Minibinder against a MarR family transcriptional regulator from Desulfobaculum: what each replacement does

The target is a MarR family transcriptional regulator from Desulfobaculum, annotated as a transcriptional regulator for hemolysin; the sequence used may be one domain of it.

Target sequence: MGKGKVEPLEDAPLNLGYAVADVAKSWRSLLDEKMKPLGMSGARWIALICLHDFGPTSQKELAEAIGVEGPTLVRLLDRLEQDGWVKRKVCPTDRRVKMIEIQEKAYAFLDQFINIAQGIKDCITKDIPSKDLMTTLSVLITLRDRLHELNSTST

Starting binder sequence: EELSEEEKEEIRRVRLELLRDAFQAELEYERGESSSSSSSSSAENFLAALAYLLGFFAFFFQDDRFFLAFLEFRRSR

Here is the predicted structure of the unmutated complex.
Amino acid sequence: MGKGKVEPLEDAPLNLGYAVADVAKSWRSLLDEKMKPLGMSGARWIALICLHDFGPTSQKELAEAIGVEGPTLVRLLDRLEQDGWVKRKVCPTDRRVKMIEIQEKAYAFLDQFINIAQGIKDCITKDIPSKDLMTTLSVLITLRDRLHELNSTST
Amino acid sequence: EELSEEEKEEIRRVRLELLRDAFQAELEYERGESSSSSSSSSAENFLAALAYLLGFFAFFFQDDRFFLAFLEFRRSR
Repeated sequence: MGKGKVEPLEDAPLNLGYAVADVAKSWRSLLDEKMKPLGMSGARWIALICLHDFGPTSQKELAEAIGVEGPTLVRLLDRLEQDGWVKRKVCPTDRRVKMIEIQEKAYAFLDQFINIAQGIKDCITKDIPSKDLMTTLSVLITLRDRLHELNSTST
Repeated sequence: EELSEEEKEEIRRVRLELLRDAFQAELEYERGESSSSSSSSSAENFLAALAYLLGFFAFFFQDDRFFLAFLEFRRSR
């Protein structure tokens, strides 16, 4: 490393990208540490949250809601059912339809997960005005939407 | 004060949209972790980071009143 001075940031747009990535990585790392003792990681908790918010639902409805292909969702649900998180039942009104119910084990997990996530949120957003958080969230959503738009123009 | 069924449905819809993107980002993270990650995929990394953070912020919407305030804030912009 040569002798140099620390200059003011000159690449603000690149610094924003690094800041977003760094916060996301730090948040993921902290959440993973907290969730490891509960035996849950990766995409599985997202599926449980979606089921919790919907209540009993069909596999088709869940696949549409979380935007995954049917075979991908089936593999996820097979693992969740094998491990006791959910149970699939035949719909009483249409035996070709399977309904998904989260089990007591999953409710206990979701309570702990929600509390942990809220605790982290409260800690890291302490003393940040709500308006600043809303502005930040709005900007991030706008950036995401513009990136999605650029990707979709290649159809 | 109770929310209308229409307000509750709007909250659910937007929360699920945020969680959907986070789910996709998590799947890509798990698949791509070991094989071809590089600085040349910086735009994909940024989109994945955005999606993950927005899924995290879906927990702010556990309180429907905060979520409605956010939707109103965004609509006024």

Structures and outcomes alike are computed: "stronger" and "weaker" describe how good the interface is predicted to be, and no experiment stands behind them.

The first step makes F23M + Y52F in the binder. The modelled interaction stays about as strong, so the parent sequence is unchanged. Phe23, in the binder's first helix, lies against Ala43, Ile46, Ile66, Val68 and Leu76 of the target; Met23 keeps Ala43, Ile46 and Ile66 but loses the other contacts. Tyr52, in the second helix, rests on target Trp27 and Arg28, and Phe52 holds both while also reaching Ala24. Both new side chains are large and largely nonpolar, like the ones they replace, which probably explains the small effect.

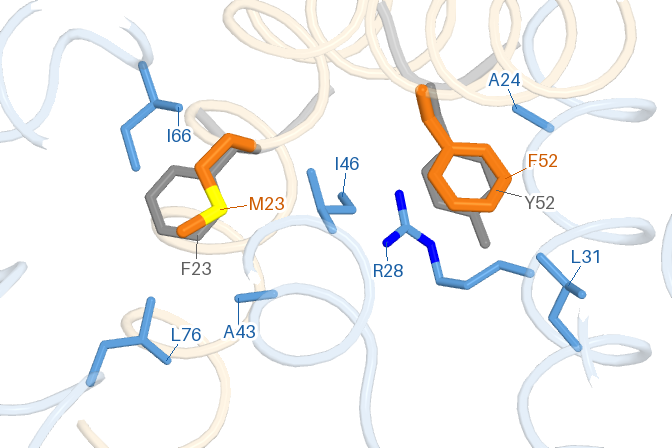
Close-up of F23M + Y52F, with the old side chains in gray, the new ones in orange and target residues including Ala24, Arg28, Ala43, Ile46, Ile66 and Leu76 in blue. Each close-up shows one of several predicted models, with close polar atoms joined by dashes; the text follows the consensus of the predictions, so the two can differ.

The next step tries F57K + F59L, both in the binder's second helix. The modelled interaction gets weaker, and the parent sequence stays as it was. Phe57 sits on target Leu137, and Lys57 still touches it. Phe59 rests on Trp45, Ile49, Phe113 and Ala117 of the target, while its backbone hydrogen-bonds to Gln118; Leu59 keeps only Trp45 and Ile49. The binder's Arg74 also loses a hydrogen bond to target Ser138. A charge brought to a greasy surface and a smaller side chain at 59 could each contribute, but this step cannot separate them.

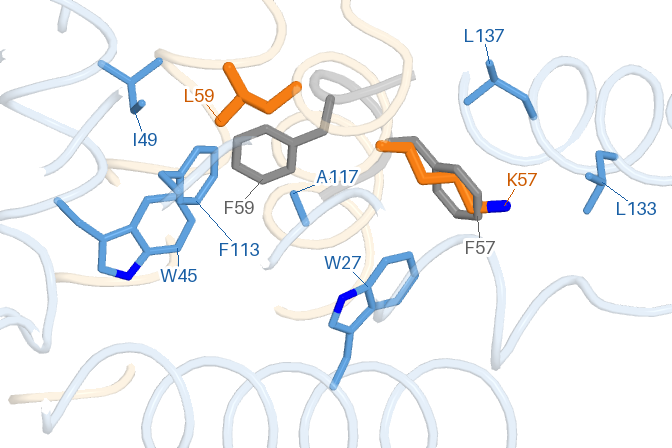
Close-up of F57K + F59L, with target residues Trp27, Trp45, Ile49, Phe113, Ala117, Leu133 and Leu137.

S36G + Y52F follows. The modelled interaction holds level, and neither replacement is carried forward. Ser36 belongs to the loop between the binder's first and second helices and has no lasting contact with the target; Gly36 has none either. Phe52 again keeps Tyr52's contacts with target Trp27 and Arg28 and adds Ala24. With position 36 away from the target and one aromatic ring standing in for another at 52, a small effect is unsurprising.

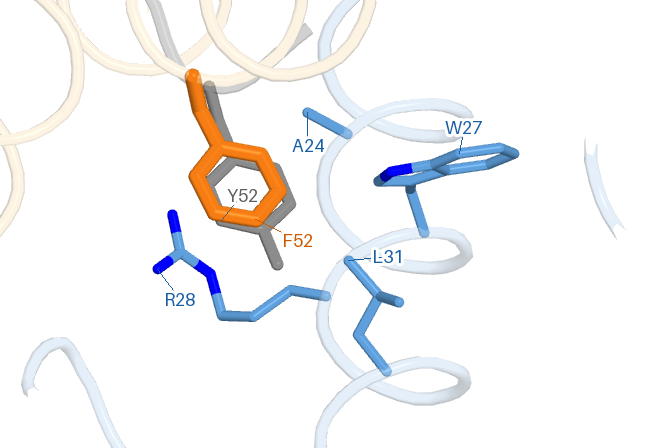
Close-up of Y52F from the step S36G + Y52F, with target residues Ala24, Trp27, Arg28 and Leu31.

Y52F is then made alone. Once more the modelled interaction is about as strong as before, and the parent sequence keeps Tyr52. The contacts at this position shift in the same way: Trp27 and Arg28 of the target are kept, and Ala24 is gained. Elsewhere, the binder's Arg31 comes close to target Arg75, which carries the same charge. The aromatic ring appears to matter more here than the hydroxyl group that Phe lacks.

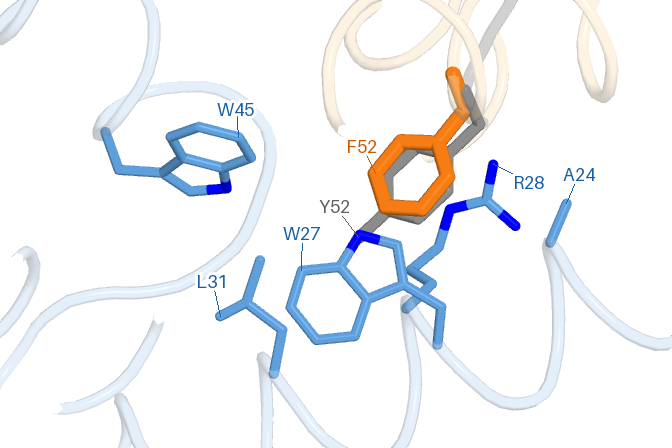
Close-up of Y52F on its own, with target residues Ala24, Trp27, Arg28, Leu31 and Trp45.

The next replacement is D21Q, in the binder's first helix. It leaves the modelled interaction roughly unchanged, and Asp21 remains in the parent sequence. Asp21 forms a salt bridge with target Arg144. Gln21 has no charge to offer, but it hydrogen-bonds to the same arginine and lies against it. A polar contact in place of a charged one may be enough to keep the balance.

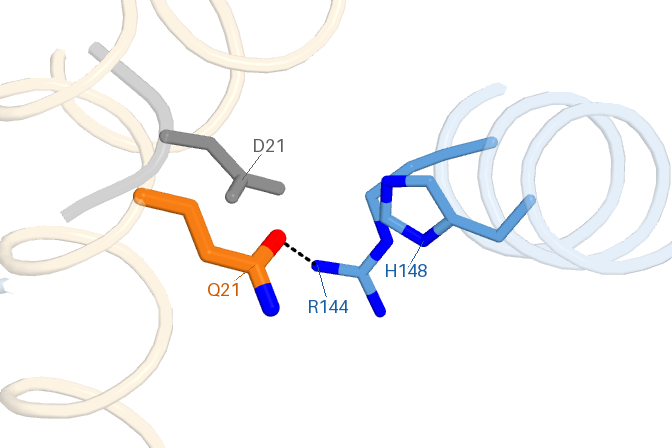
Close-up of D21Q, with target residues Arg144 and His148.

F70M turns to the binder's third helix. The modelled interaction neither gains nor loses noticeably, so Phe70 stays. Phe70 rests on Met134, Leu137, Ser138 and Ile141 of the target; Met70 gives up Met134 and keeps the rest. Nearby, the binder's Phe73 also loses Met134, while its Leu18 gains a contact with target Arg144. Met is still long and nonpolar, which likely lets it cover most of the same surface.

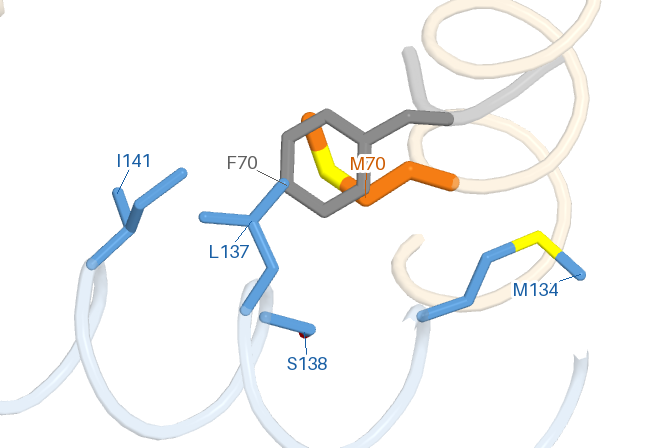
Close-up of F70M, with target residues Met134, Leu137, Ser138 and Ile141.

A22H comes next, in the first helix. The modelled interaction gets stronger, and His22 joins the parent sequence. Ala22 is too short to do more than graze target Ile46, whereas His22 lies against both Ile46 and Trp27. Other contacts move in both directions: the binder's Leu18 gains Ile141 and its Phe66 gains Leu133, but Tyr52 loses Trp27 and Arg74 loses its contacts with Ser138. The likeliest reason for the gain is that a larger, aromatic side chain uses surface that Ala leaves uncovered.

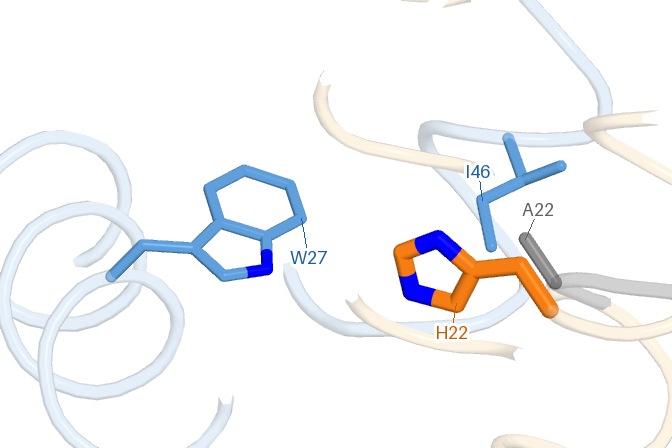
Close-up of A22H, with target residues Trp27 and Ile46.

F59Y revisits the second helix. The modelled interaction remains about the same, and the parent sequence keeps Phe59. In this parent, Phe59 rests on target Trp27, Trp45, Ile49 and Phe113. Tyr59 keeps Trp45 and Ile49, gains Ile46, and loses Trp27 and Phe113. The binder's Glu30 also picks up a hydrogen bond to target Ser41. Keeping an aromatic ring at 59 may be what limits the effect.

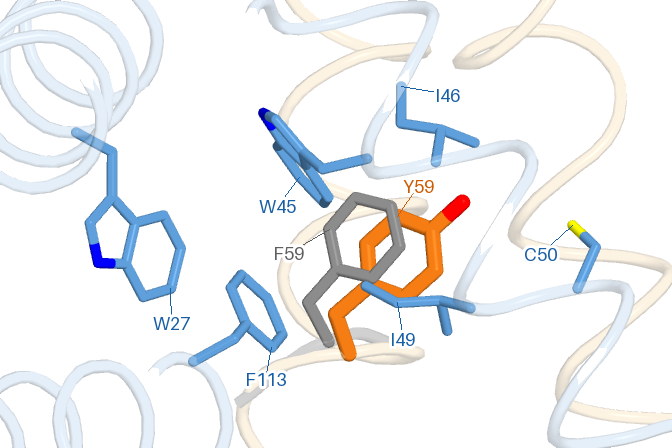
Close-up of F59Y, with target residues Trp27, Trp45, Ile46, Ile49, Cys50 and Phe113.

L16I is a gentle replacement in the first helix. The modelled interaction is as strong as before, within what can be told apart, and Leu16 is retained. Leu16 touches target Phe54 and Ala65, and so does Ile16. The two side chains have the same atoms in a different branching pattern, so similar behaviour is plausible. The binder's Arg31 again comes near the like-charged Arg75 of the target, with no visible cost.

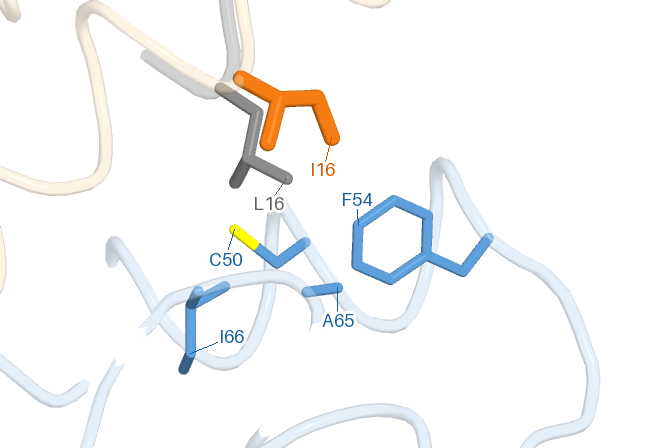
Close-up of L16I, with target residues Cys50, Phe54, Ala65 and Ile66.

Q24H + A49Y changes the first and second helices together. The modelled interaction stays level, and neither replacement is kept. The side chain of Gln24 hydrogen-bonds to the backbone of target Ile66 and Gly67; His24 loses this and only brushes Gly67 and Val68. Ala49 rests on target Ala21, and the larger Tyr49 spreads to Ala24 and Lys25 as well. Extra contact at 49 may offset the lost hydrogen bonds at 24, though the pair hides what each does alone.

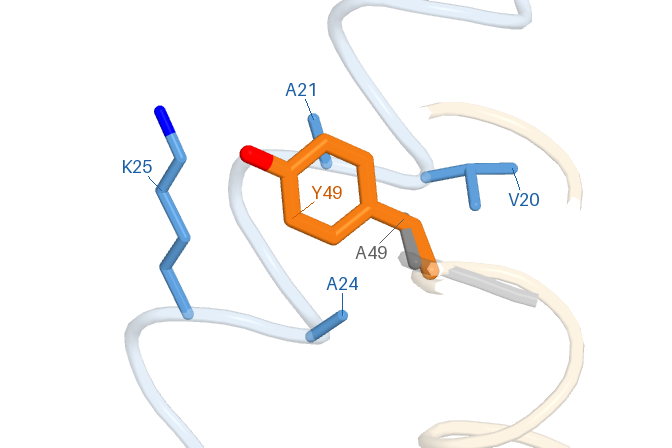
Close-up of A49Y from the step Q24H + A49Y, with target residues Val20, Ala21, Ala24 and Lys25.

F57M takes up position 57 by itself. There is no clear change in the modelled interaction, and the parent sequence keeps Phe57. Phe57 lies on target Leu137; Met57 does too, and also reaches Trp27. Around it, the binder's Glu26 trades contacts with Gly42 and Ile46 for one with Arg28, and Arg74 gains Ile141. Met is nonpolar and long, so it probably suits this greasy surface about as well as Phe.

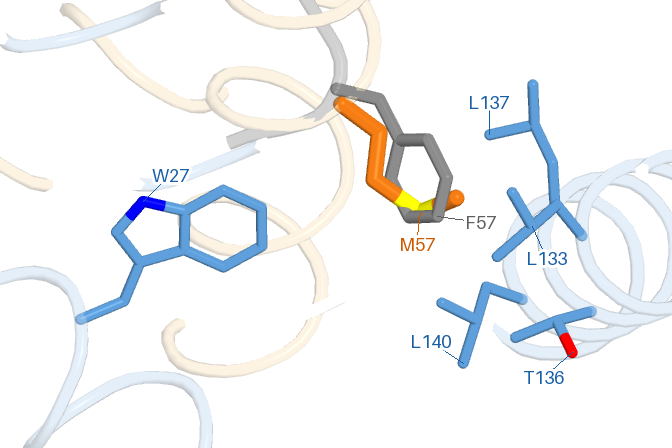
Close-up of F57M, with target residues Trp27, Leu133, Thr136, Leu137 and Leu140.

Q24W + F70A follows. This time the modelled interaction gets weaker, and the parent sequence is unchanged. Trp24 still hydrogen-bonds to the backbone of target Gly67 but no longer to that of Ile66. Phe70 covers Met134, Leu137, Ser138 and Ile141, while Ala70 touches only Ile141. The binder's Arg74 gains a salt bridge with target Asp145, which does not rescue the result. The loss of bulk at 70 is a reasonable suspect, but position 24 changes too, so the blame stays shared.

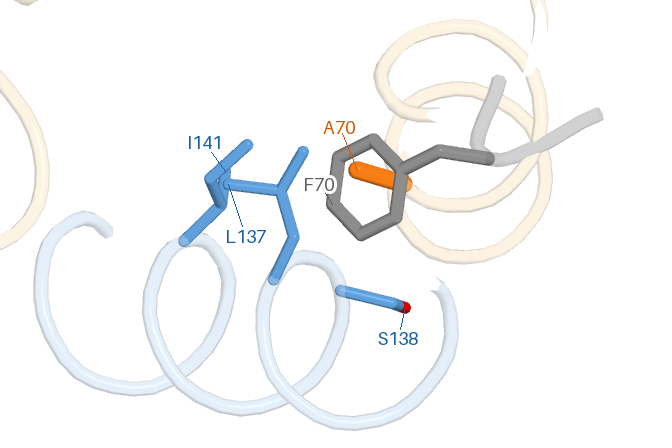
Close-up of F70A from the step Q24W + F70A, with the old binder laid onto the new pose and target residues Leu137, Ser138 and Ile141.

F60S sits towards the end of the second helix. The modelled interaction gets stronger, and Ser60 enters the parent sequence. Phe60 lies on Trp27, Leu31, Ala117, Ile120 and Lys121 of the target, while the small, polar Ser60 keeps only Ala117 and Lys121. Neighbours take up part of the surface: the binder's Phe59 gains Leu31 and Ala117, and its Gln62 gains Ile114. These gains may help, but the contacts alone do not explain why losing so large a side chain is favourable.

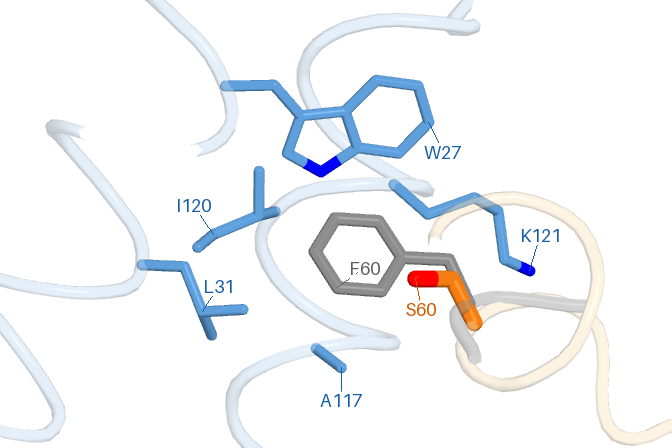
Close-up of F60S, with target residues Trp27, Leu31, Ala117, Ile120 and Lys121.

L19K + L50I is the next pair. The modelled interaction gets stronger again, and both replacements are carried forward. Leu19, in the first helix, only skims target Ile46, Ile49 and Cys50; Lys19 instead forms a salt bridge with Asp53. In the second helix, Leu50 rests on Val20, Leu140, Leu143 and Arg144, of which Ile50 keeps Leu140 and Leu143. The binder's Phe56 also gains Lys121 and Ile124. The new pairing of opposite charges is a plausible source of the gain, although the step does not isolate it from L50I.

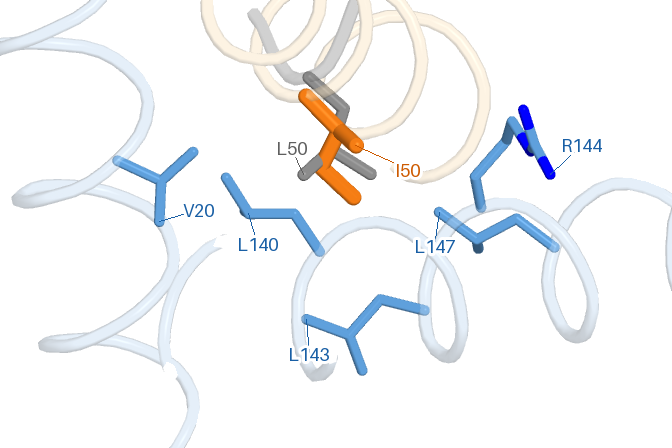
Close-up of L50I from the step L19K + L50I, with target residues Val20, Leu140, Leu143, Arg144 and Leu147.

Y29R + S60F puts Phe back at position 60 while changing the first helix. The modelled interaction stays about as strong, and the parent sequence keeps Tyr29 and Ser60. Tyr29 lies against target Arg28; Arg29 places a like charge near it, and the binder's Tyr52 loses its hydrogen bond to that same arginine. Phe60 recovers broad contact, including Trp27, Leu31 and Ile120. The added contact may balance the unfavourable charge, but the two effects cannot be told apart here.

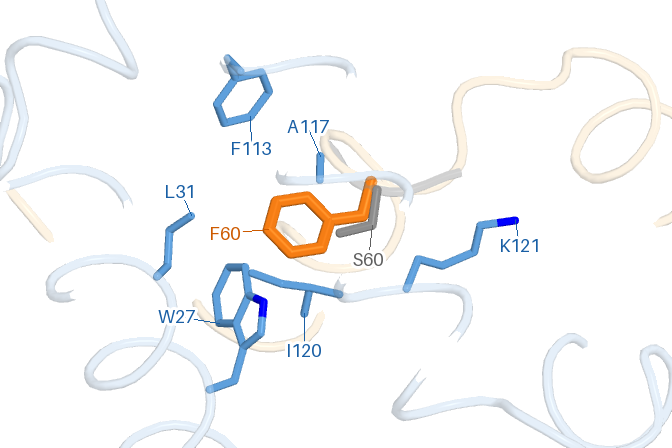
Close-up of S60F from the step Y29R + S60F, with target residues Trp27, Leu31, Phe113, Ala117, Ile120 and Lys121.

E30A + F56I again touches both helices. The modelled interaction gets much weaker, and the parent sequence is retained. Glu30 rests on target Gly42 and its side chain hydrogen-bonds to the backbone of Ala43; Ala30 loses both and comes only near Arg28. Phe56 covers Trp27, Lys121, Ile124 and Thr125, whereas Ile56 keeps Trp27 alone. The binder's His22 also loses Trp27. A lost hydrogen bond and a smaller, non-aromatic side chain both point the same way, with no means of dividing the damage between them.

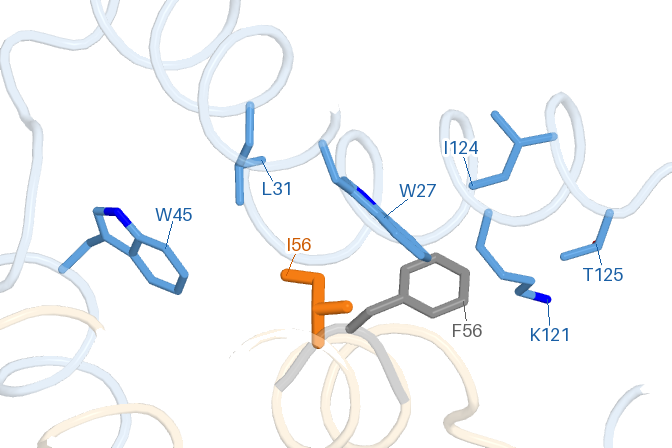
Close-up of F56I from the step E30A + F56I, with target residues Trp27, Leu31, Trp45, Lys121, Ile124 and Thr125.

E17A + F66E pairs the first helix with the third. A much weaker modelled interaction results, and neither replacement is kept. Glu17 forms a salt bridge with target Arg144 and lies along it; Ala17 hardly reaches it. Phe66 sits on target Leu133 and Met134, and Glu66 has no lasting contact at all. One replacement removes a useful charge and the other puts a charge where a nonpolar ring was, so either or both may be responsible.

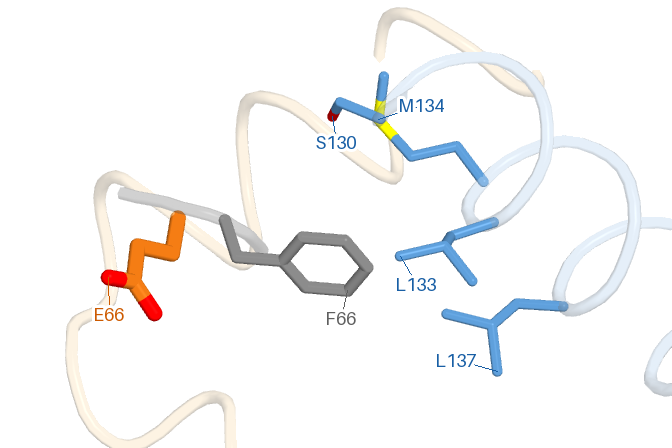
Close-up of F66E from the step E17A + F66E, with target residues Ser130, Leu133, Met134 and Leu137.

F57Q returns to position 57 alone. The modelled interaction gets much weaker, and Phe57 stays. In this parent, Phe57 covers Leu133, Thr136 and Leu137 of the target, and Gln57 keeps only Leu137. The binder's Arg20 gains a hydrogen bond to the backbone of target Ala65 and its Glu33 a salt bridge with Arg28, yet neither makes up the loss. Since nothing else is replaced, the drop belongs to this position, probably because a polar side chain suits the nonpolar surface poorly.

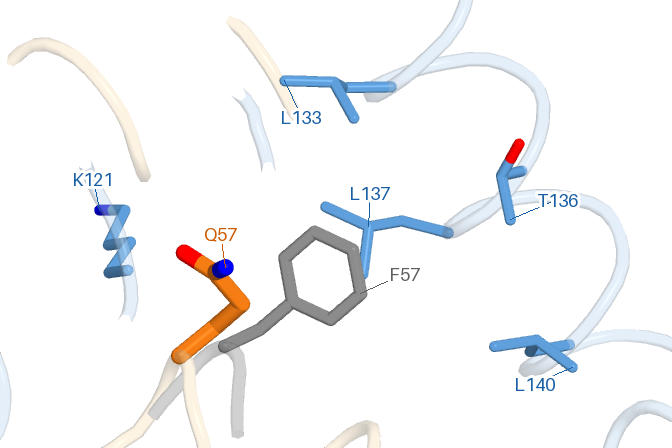
Close-up of F57Q, with target residues Lys121, Leu133, Thr136, Leu137 and Leu140.

The best design overall is therefore the parent sequence carrying A22H, F60S and L19K + L50I, and its modelled interaction is much stronger than that of the starting design.

Final binder sequence: EELSEEEKEEIRRVRLELKRDHFQAELEYERGESSSSSSSSSAENFLAAIAYLLGFFAFSFQDDRFFLAFLEFRRSR

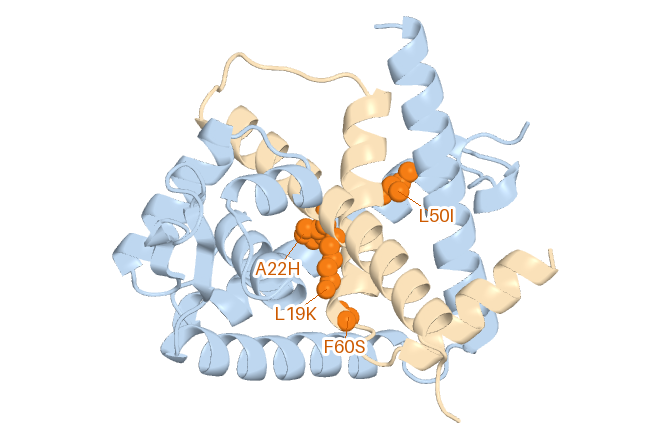
The whole final complex, with the target in pale blue, the binder in pale orange and the side chains that differ from the start as orange spheres.

What the predictions favor for this target is a broad nonpolar core with charged and polar contacts at chosen points around it. In the binder's second helix, position 57 needs a large nonpolar side chain: Phe and Met perform alike, Gln alone is much weaker, and Lys is weaker in a pair. Position 59 accepts Phe or Tyr against target Trp45 and Ile49, while Leu appears only in a weaker pair. Phe56, close to target Trp27 and Ile124, looks worth keeping, though Ile was tried only together with the loss of Glu30. Position 52 takes Tyr or Phe equally well.

In the third helix, position 70 accepts Phe or Met near target Leu137 and Ile141; Ala is doubtful, having been tried only alongside Q24W. Phe66 suits nonpolar Leu133 and Met134, and a negative charge there is best avoided, with the caution that Glu17 was removed in the same step.

In the first helix, His22 is favored over Ala beside target Trp27 and Ile46. Target Arg144 invites an acidic or polar partner: Asp or Gln serves at 21, and Glu17 is probably useful. Lys19 matches the negative charge of Asp53, but its benefit was seen only together with L50I. Glu30, which reaches the backbone of Ala43, is likewise best kept until it is tested alone.

Bulk is not always rewarded. Ser60 is favored over Phe in the direct comparison, yet bringing Phe back alongside Y29R costs nothing visible, so the preference is tentative. The safest predicted course is to keep long or aromatic nonpolar side chains on the greasy surface, place charges opposite their partners on the target, and avoid polar replacements in the core.